Scientist: The target is a WxL domain-containing protein from Micrococcales, possibly just one domain of it.

Target sequence: MLVGVGTAAMAAHPDAEDTSAVEIGVEIESAGALTMTVDGTQSTLVEDGSTEEFRQFTGALPEVTVTDTRSDAPEGVYWYVNGQASDFVGDAGQAPIGPEHLGWTPAMVTESSSGAVMEGQEVGTVLDADGEGPGLAGEELFLLALDSQEAHAENGSWTANADLVLRTETDVAPGSYSSVLTLSLFEDSY

Starting minibinder: MRRRRRFRDLTNDELEEKVERLEQKLERLQDRLERGENPRQVDLIYRQIVYVIDQLYEIYEERRR

Predicted starting complex, target first:
């Protein structure tokens, strides 16, 4: 409601008797973004496939989705997702299990028909019988788009998961252990 | 997901489809490698090429069974 009224509202403009401010807001949405979401915050590894040489625990990484809503993806760039794990820390003072003991096999949920987007390589554990792998102690590739514009043109989003495997020495202390797997999305020039 | 050979339970038709997709990935990777000047991307591409070739070998071994 406009104020500052009385007789002044109908005639030539005198000095205002009073003033009021109207706050005007607008919600402006962004032009788009390249983002990553994960469809869960936990994965539980359960013992499966232990041998006389090691104990083995398996599970699945929750589905990871990279979404590109930009109307104009930049030219000359690519994007990728890396993963890296922390120590598995026990809740009762056990010796930690290092992330070199955790491996994975990334997999696309829906394959890229053009080959523009692909999963990262399988990463073995330090206890693998066919040769020591590095595990997820360092950054390891989870998902790769060779060209951001090509990936976006084929599909606005890409989903992948991974099989997880933890291998430990047979004398590992019992208990409840947890680790944090950190996923990071990057976009860079090629 | 489990500690299984990746391709052992696939039918011949499924294996052929996988080979086609892997060969397509390899072609794209090789093409991008020829044009790549960023050392980080070149390293990623090279490692992916090795991994694709390893998977092709796994399929060829599985088909010999």
């Amino acid at each position: 409601m406009l104020v500052g009224v009385g007789t002044a509202a109908m005639a030539a403009h005198p000095d205002a008797e009073d003033t009021s401010a109207v706050e005007i807001g607008v919600e402006i949405e962004s032009a788009g973004a390249l983002t990553m979401t994960v469809d869960g915050t936990q994965s539980t590894l359960v013992e499966d496939g232990s041998t006389e040489e090691f104990r083995q625990f398996t599970g699945a990484l929750p589905e990871v989705t990279v979404t590109d809503t930009r109307s104009d993806a930049p030219e000359g760039v690519y994007w990728y997702v890396n993963g890296q794990a922390s120590d598995f820390v026990g809740d009762a003072g056990q010796a930690p299990i290092g992330p070199e003991h955790l491996g994975w096999t990334p997999a696309m949920v829906t394959e890229s028909s053009s080959g523009a987007v692909m999963e990262g390589q399988e990463v073995g554990t330090v206890l693998d019988a066919d040769g020591e792998g590095p595990g997820l102690a360092g950054e390891e590739l989870f998902l790769l788009a060779l060209d951001s514009q090509e990936a976006h043109a084929e599909n606005g989003s890409w989903t992948a998961n991974a099989d997880l495997v933890l291998r430990t020495e047979t004398d590992v202390a019992p208990g409840s252990y947890s680790s944090v797997l950190t996923l990071s999305l990057f976009e860079d020039s090629y | 997901m489990r500690r299984r050979r990746r391709f052992r339970d696939l039918t011949n038709d499924e294996l052929e489809e996988k080979v086609e997709r892997l060969e397509q990935k390899l072609e794209r990777l090789q093409d991008r490698l020829e044009r790549g000047e960023n050392p980080r991307q070149v390293d990623l591409i090279y490692r992916q090429i090795v991994y694709v070739i390893d998977q092709l070998y796994e399929i060829y071994e599985e088909r010999r069974r």

Colleague: All the structures and binding outcomes here are computed predictions, not measurements.

Scientist: The first mutant changes binder arginine 40 to alanine and arginine 47 to glutamine. How does it rank against the start?

Colleague: Far below in predicted binding. Binder Arg40 originally forms a salt bridge with target Asp188, while Arg47 only grazes target Gln121. The mutant cannot be placed reliably, so contacts don't explain the drop. The start remains the incumbent.

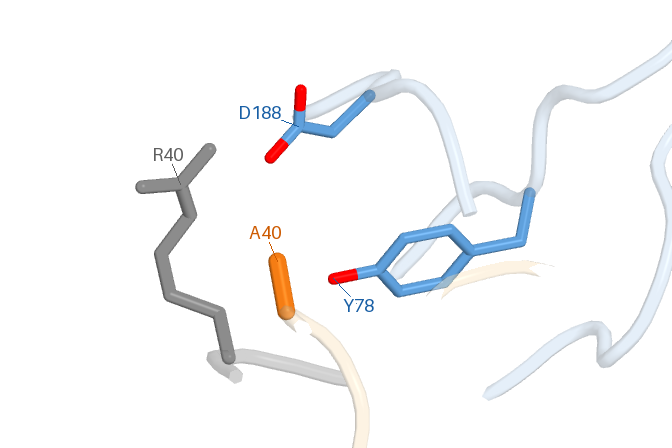
Arginine 40 (gray) to alanine (orange), overlaid on the earlier pose, with target Tyr78 and Asp188 in blue. Only one of the repeated predictions is pictured each time, with dashes for its possible hydrogen bonds; the text counts only contacts that most of the models share.

Scientist: With arginine 2 to lysine and tyrosine 51 to isoleucine, does the binder hold on as well?

Colleague: No, it is predicted to hold far less well. On binder helix 2, Tyr51 lies against target Gly120, Gln121 and Glu122; isoleucine keeps only Gln121, and the pose changes. Position 2 makes no lasting contact either way, so I suspect the isoleucine, though it isn't tested alone.

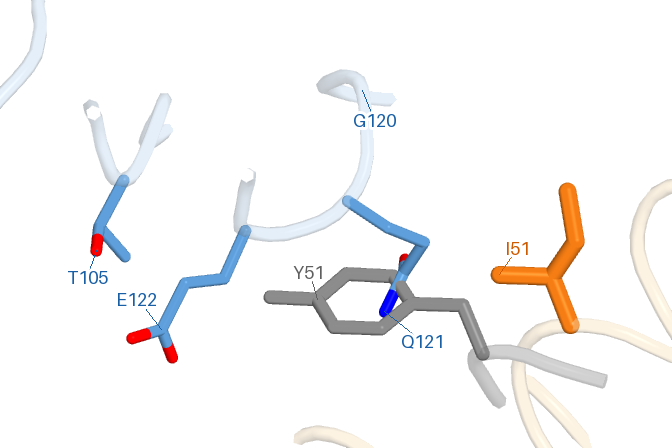
Tyrosine 51 to isoleucine, with target Gly120, Gln121 and Glu122.

Scientist: How do arginine 32 to phenylalanine and glutamine 41 to leucine look?

Colleague: Promising: modelled binding improves, making this the incumbent. On helix 1, Phe32 gives up a salt bridge to target Asp147 but adds target Tyr78 and Leu146 to its Tyr190 contact. On helix 2, Leu41 loses a hydrogen bond to target Leu146's backbone and settles against target Tyr78 and Tyr80 as the pose shifts. This aromatic patch seems to suit hydrophobic partners, though the substitutions share the credit.

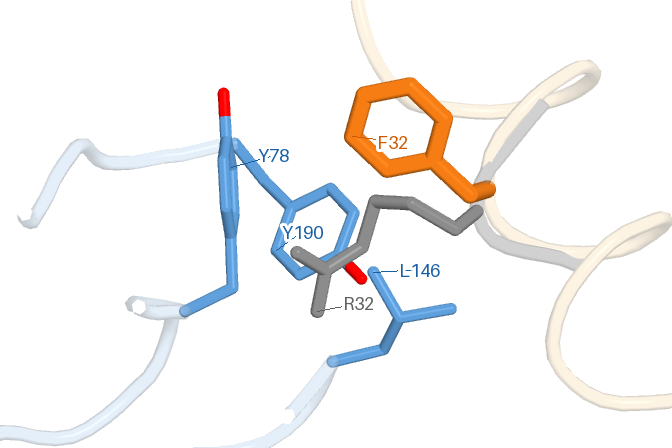
Arginine 32 to phenylalanine, the old binder overlaid on the new pose, with target Tyr78, Leu146 and Tyr190.

Scientist: Arginine 2 to histidine and arginine 21 to lysine: stronger or weaker?

Colleague: Neither; the predictions are about equal, so the incumbent stays. Binder position 2 loses only a glancing touch on target Asp130. Lys21 keeps the positive charge and still skims target Ser112 and Ser113.

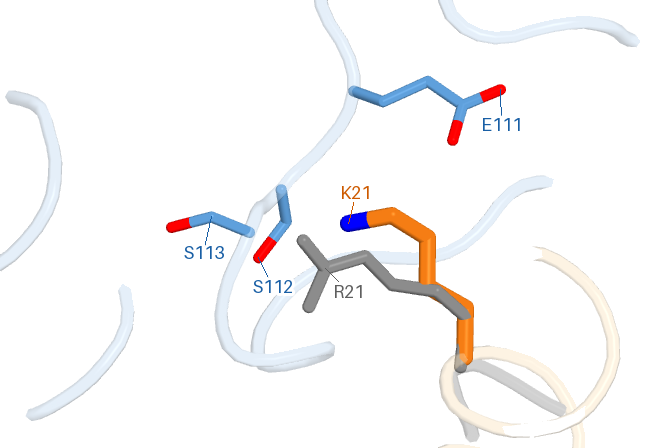
Arginine 21 to lysine, with target Glu111, Ser112 and Ser113.

Scientist: Where does lysine 25 to glutamine with glutamine 48 to glutamate rank?

Colleague: Above the incumbent in predicted binding, so both carry forward. Binder Gln25 keeps target Met118 and adds Gly115. Glu48 retains the hydrogen bond to target Gln121's backbone, loses the one to Glu119, and meets Leu141. Binder Leu29 also regains target Leu146. Better packing may explain the gain, but neither substitution is isolated.

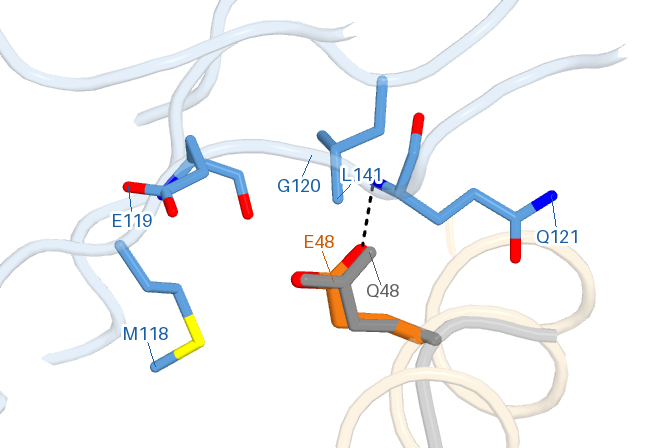
Glutamine 48 to glutamate, with target Glu119, Gly120, Gln121 and Leu141.

Scientist: Does the binder hold as well with valine 19 to alanine and glycine 36 to lysine?

Colleague: Yes, about as well in the prediction, and neither is kept. Position 19 stays out of contact. In the binder's loop, Lys36 reaches target Tyr78 and Tyr190 and hydrogen-bonds to Ser189's backbone, yet the extra contacts bring no evident benefit.

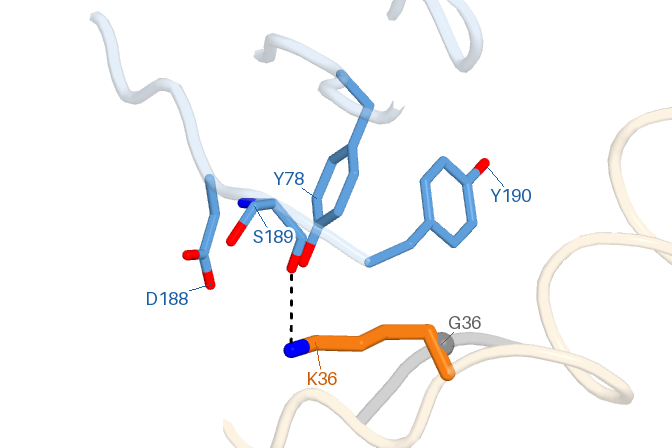
Glycine 36 to lysine, with target Tyr78, Ser189 and Tyr190.

Scientist: How about leucine 29 to phenylalanine and arginine 47 to leucine?

Colleague: Very poor; computed binding deteriorates sharply. In the incumbent, Leu29 rests on target Met118 and Leu146, and Arg47 pairs with target Glu140. The mutant sits differently, with Phe29 on target Tyr78 and Tyr190 and Leu47 out of contact. Added bulk, lost charge or both could be responsible.

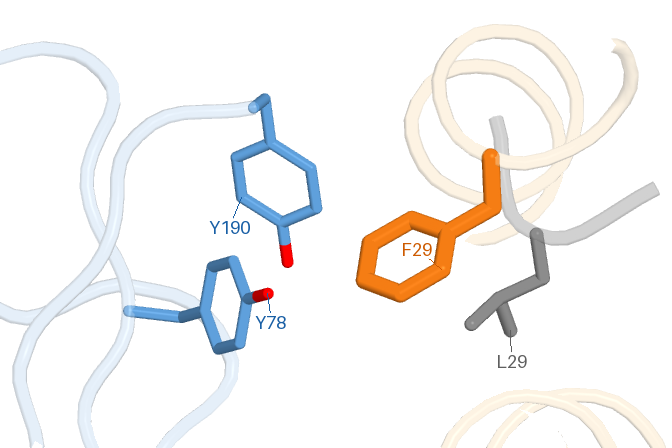
Leucine 29 to phenylalanine, the old binder overlaid on the new pose, with target Tyr78 and Tyr190.

Scientist: Stronger or weaker with glutamine 25 to arginine and tyrosine 51 to arginine?

Colleague: Weaker, by prediction. Arg25 and Arg51 form salt bridges with target Glu119 and Glu140, respectively, but give up packing against target Gly115 and Glu122. Binder Leu29 also loses target Leu146. The new charge pairs apparently don't make up for the losses.

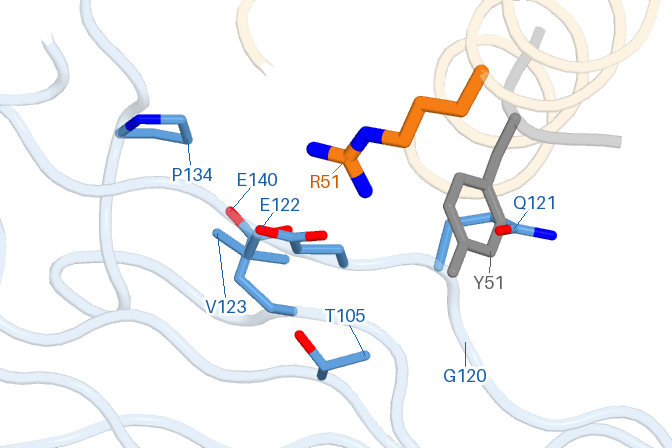
Tyrosine 51 to arginine, with target Gln121, Glu122 and Glu140.

Scientist: How does leucine 29 to serine with arginine 35 to phenylalanine rank?

Colleague: Far below the incumbent in modelled binding. Small, polar serine probably can't replace leucine against target Met118 and Leu146, but binder Arg35, which leans on target Tyr190, changes too. Without a trustworthy pose, the cause stays uncertain.

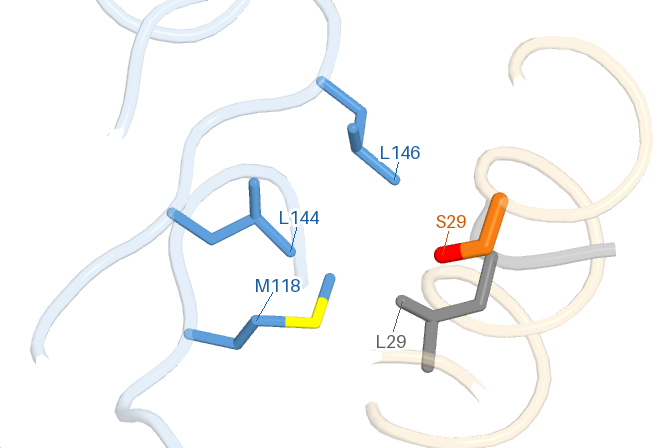
Leucine 29 to serine, overlaid on the earlier pose, with target Met118, Leu144 and Leu146.

Scientist: With arginine 40 to isoleucine and tyrosine 51 to lysine, does it hold as well?

Colleague: Yes, it is expected to hold about equally, leaving the incumbent in place. Binder position 40 loses its salt bridge to target Glu139 and its packing against Tyr80 and Phe186. Lys51 keeps target Gln121 and hydrogen-bonds to Glu122's backbone. That bond and new salt bridges elsewhere may compensate.

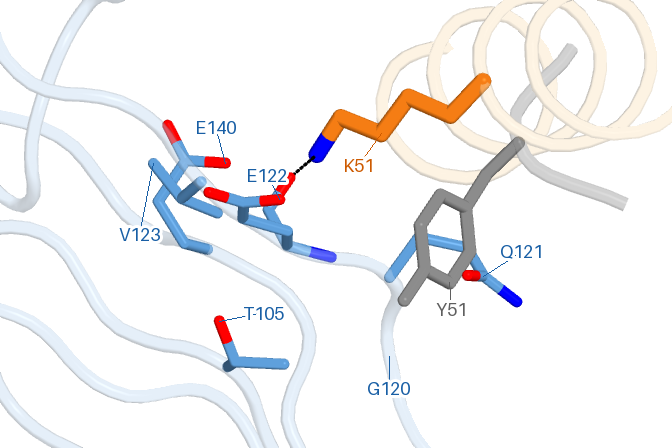
Tyrosine 51 to lysine, with target Gln121 and Glu122.

Scientist: How do arginine 40 to leucine and leucine 41 to serine look?

Colleague: Poor; predicted binding declines. Leu40 lies against target Tyr78 and Tyr80, but Ser41 leaves both rings, and binder Asn38 loses its hydrogen bonds to them. Since position 40 has just tolerated a hydrophobic residue, losing Leu41 seems the likelier cause.

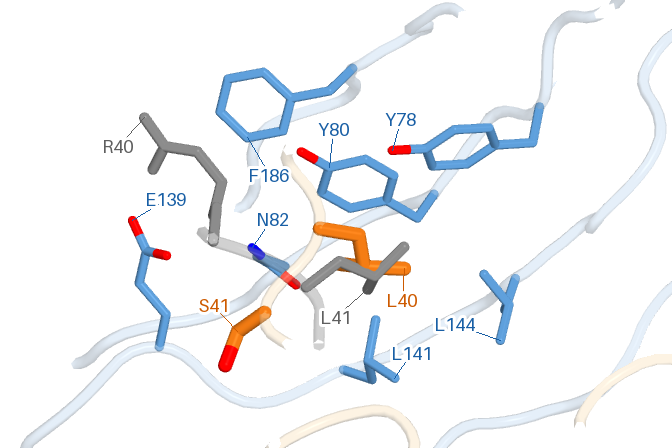
Arginine 40 to leucine and leucine 41 to serine, with target Tyr78, Tyr80 and Glu139.

Scientist: Arginine 4 to alanine and arginine 28 to tyrosine: stronger or weaker?

Colleague: Neither; computed binding is about equal, and the incumbent stays. Binder positions 4 and 28 lose salt bridges to target Glu122 and Glu150, respectively. Tyr28 hydrogen-bonds to Glu150 instead and spreads onto target Leu146 and Asp147, perhaps offsetting that.

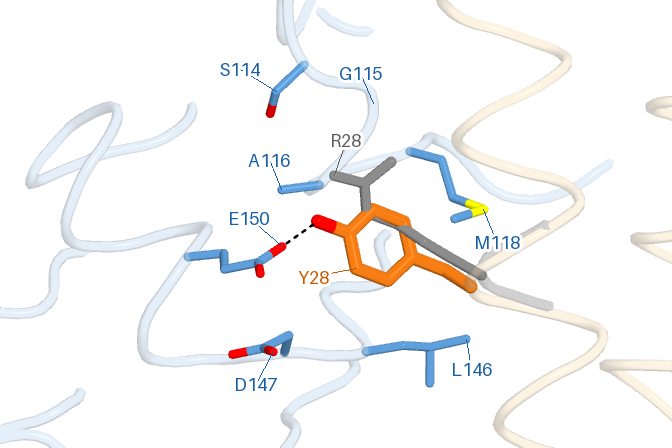
Arginine 28 to tyrosine, with target Leu146, Asp147 and Glu150.

Scientist: Where would you rank arginine 21 to tyrosine with glutamate 48 to valine?

Colleague: Far below the incumbent, going by the prediction. Binder position 21 loses its salt bridge to target Glu111, and valine's side chain cannot hydrogen-bond to target Gln121's backbone. In the altered pose, Tyr21 meets target Glu150, and Val48 meets target Met118 and Leu144. The lost polar contacts may help orient the binder.

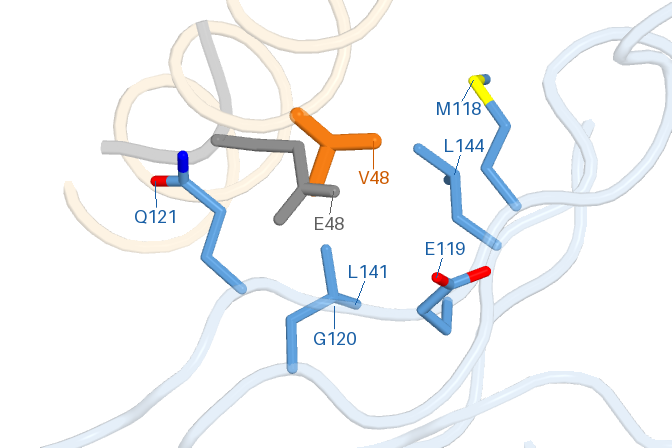
Glutamate 48 to valine, with target Met118, Gln121, Leu141 and Leu144.

Scientist: Does it hold as well with leucine 29 to phenylalanine and tyrosine 51 to histidine?

Colleague: No, its modelled hold is weaker. Phe29 keeps target Met118 and Leu146 and adds Leu144, while His51 loses target Glu122. Both mutants carrying Phe29 fall behind, suggesting leucine fits better, though each includes another substitution.

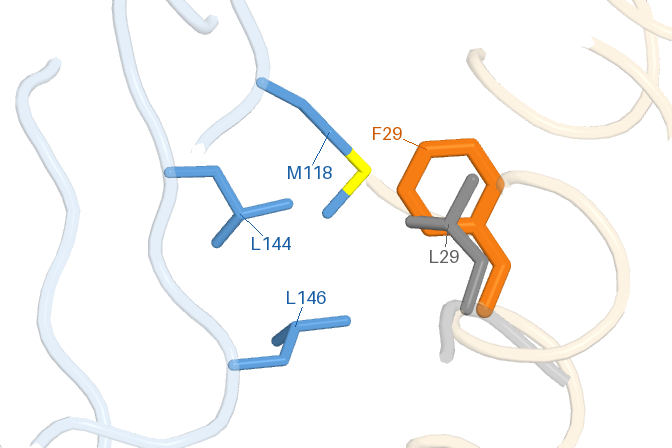
Leucine 29 to phenylalanine, with target Met118, Leu144 and Leu146.

Scientist: How do arginine 3 to leucine and phenylalanine 32 to methionine look?

Colleague: Poor; binding is predicted to weaken. Binder Arg3 only brushes target Asp130, and Leu3 makes no lasting contact. Met32 keeps target Tyr78 and Tyr190 but misses Leu146, so a flexible chain may fill this patch less well than a flat ring.

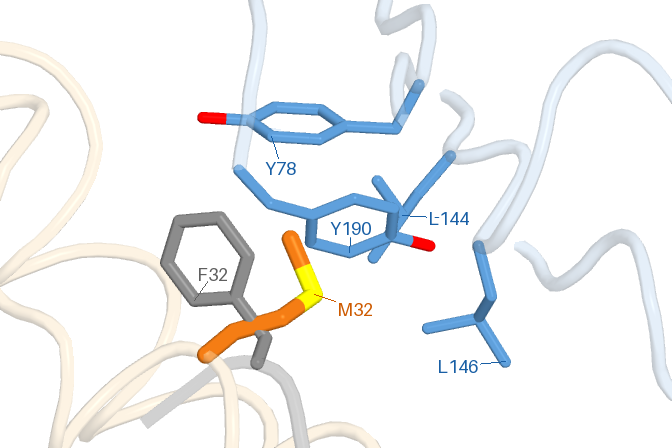
Phenylalanine 32 to methionine, with target Tyr78, Leu146 and Tyr190.

Scientist: Which design is best overall?

Colleague: The one combining lysine 25 to glutamine, arginine 32 to phenylalanine, glutamine 41 to leucine and glutamine 48 to glutamate. It is predicted to bind far better than the start, with a confidently modelled interface.

Final sequence: MRRRRRFRDLTNDELEEKVERLEQQLERLQDFLERGENPRLVDLIYREIVYVIDQLYEIYEERRR

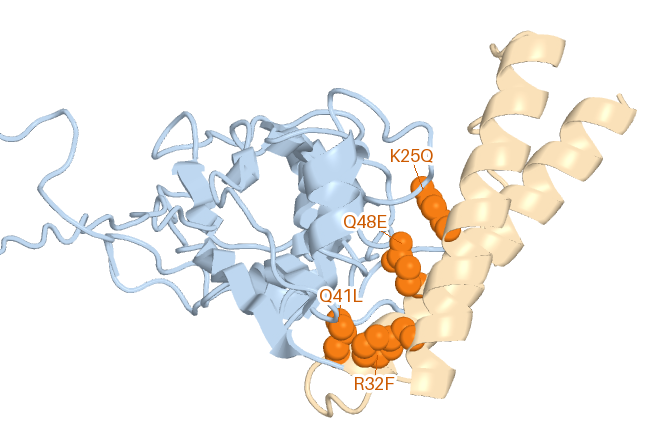
The final complex, with the target pale blue, the binder pale orange and the substituted side chains as orange spheres.

Scientist: What does this target want from a binder?

Colleague: The predictions favor a hydrophobic center: binder Phe32 against target Tyr78, Leu146 and Tyr190, Leu41 against target Tyr78 and Tyr80, and Leu29 against target Met118 and Leu146. Around it they favor polar residues: binder Gln25 beside target Met118, Glu48 bonding to target Gln121's backbone, and positive charges at 21 and 47 near target Glu111 and Glu140. At binder position 51, tyrosine and lysine, which both reach target Glu122, fare best, while 28 and 40 allow some change.

Because the substitutions come in pairs, these preferences are inferences. Still, the predictions argue against serine at binder 29 or 41, phenylalanine at 29, methionine at 32, valine at 48, and trading established packing for extra salt bridges.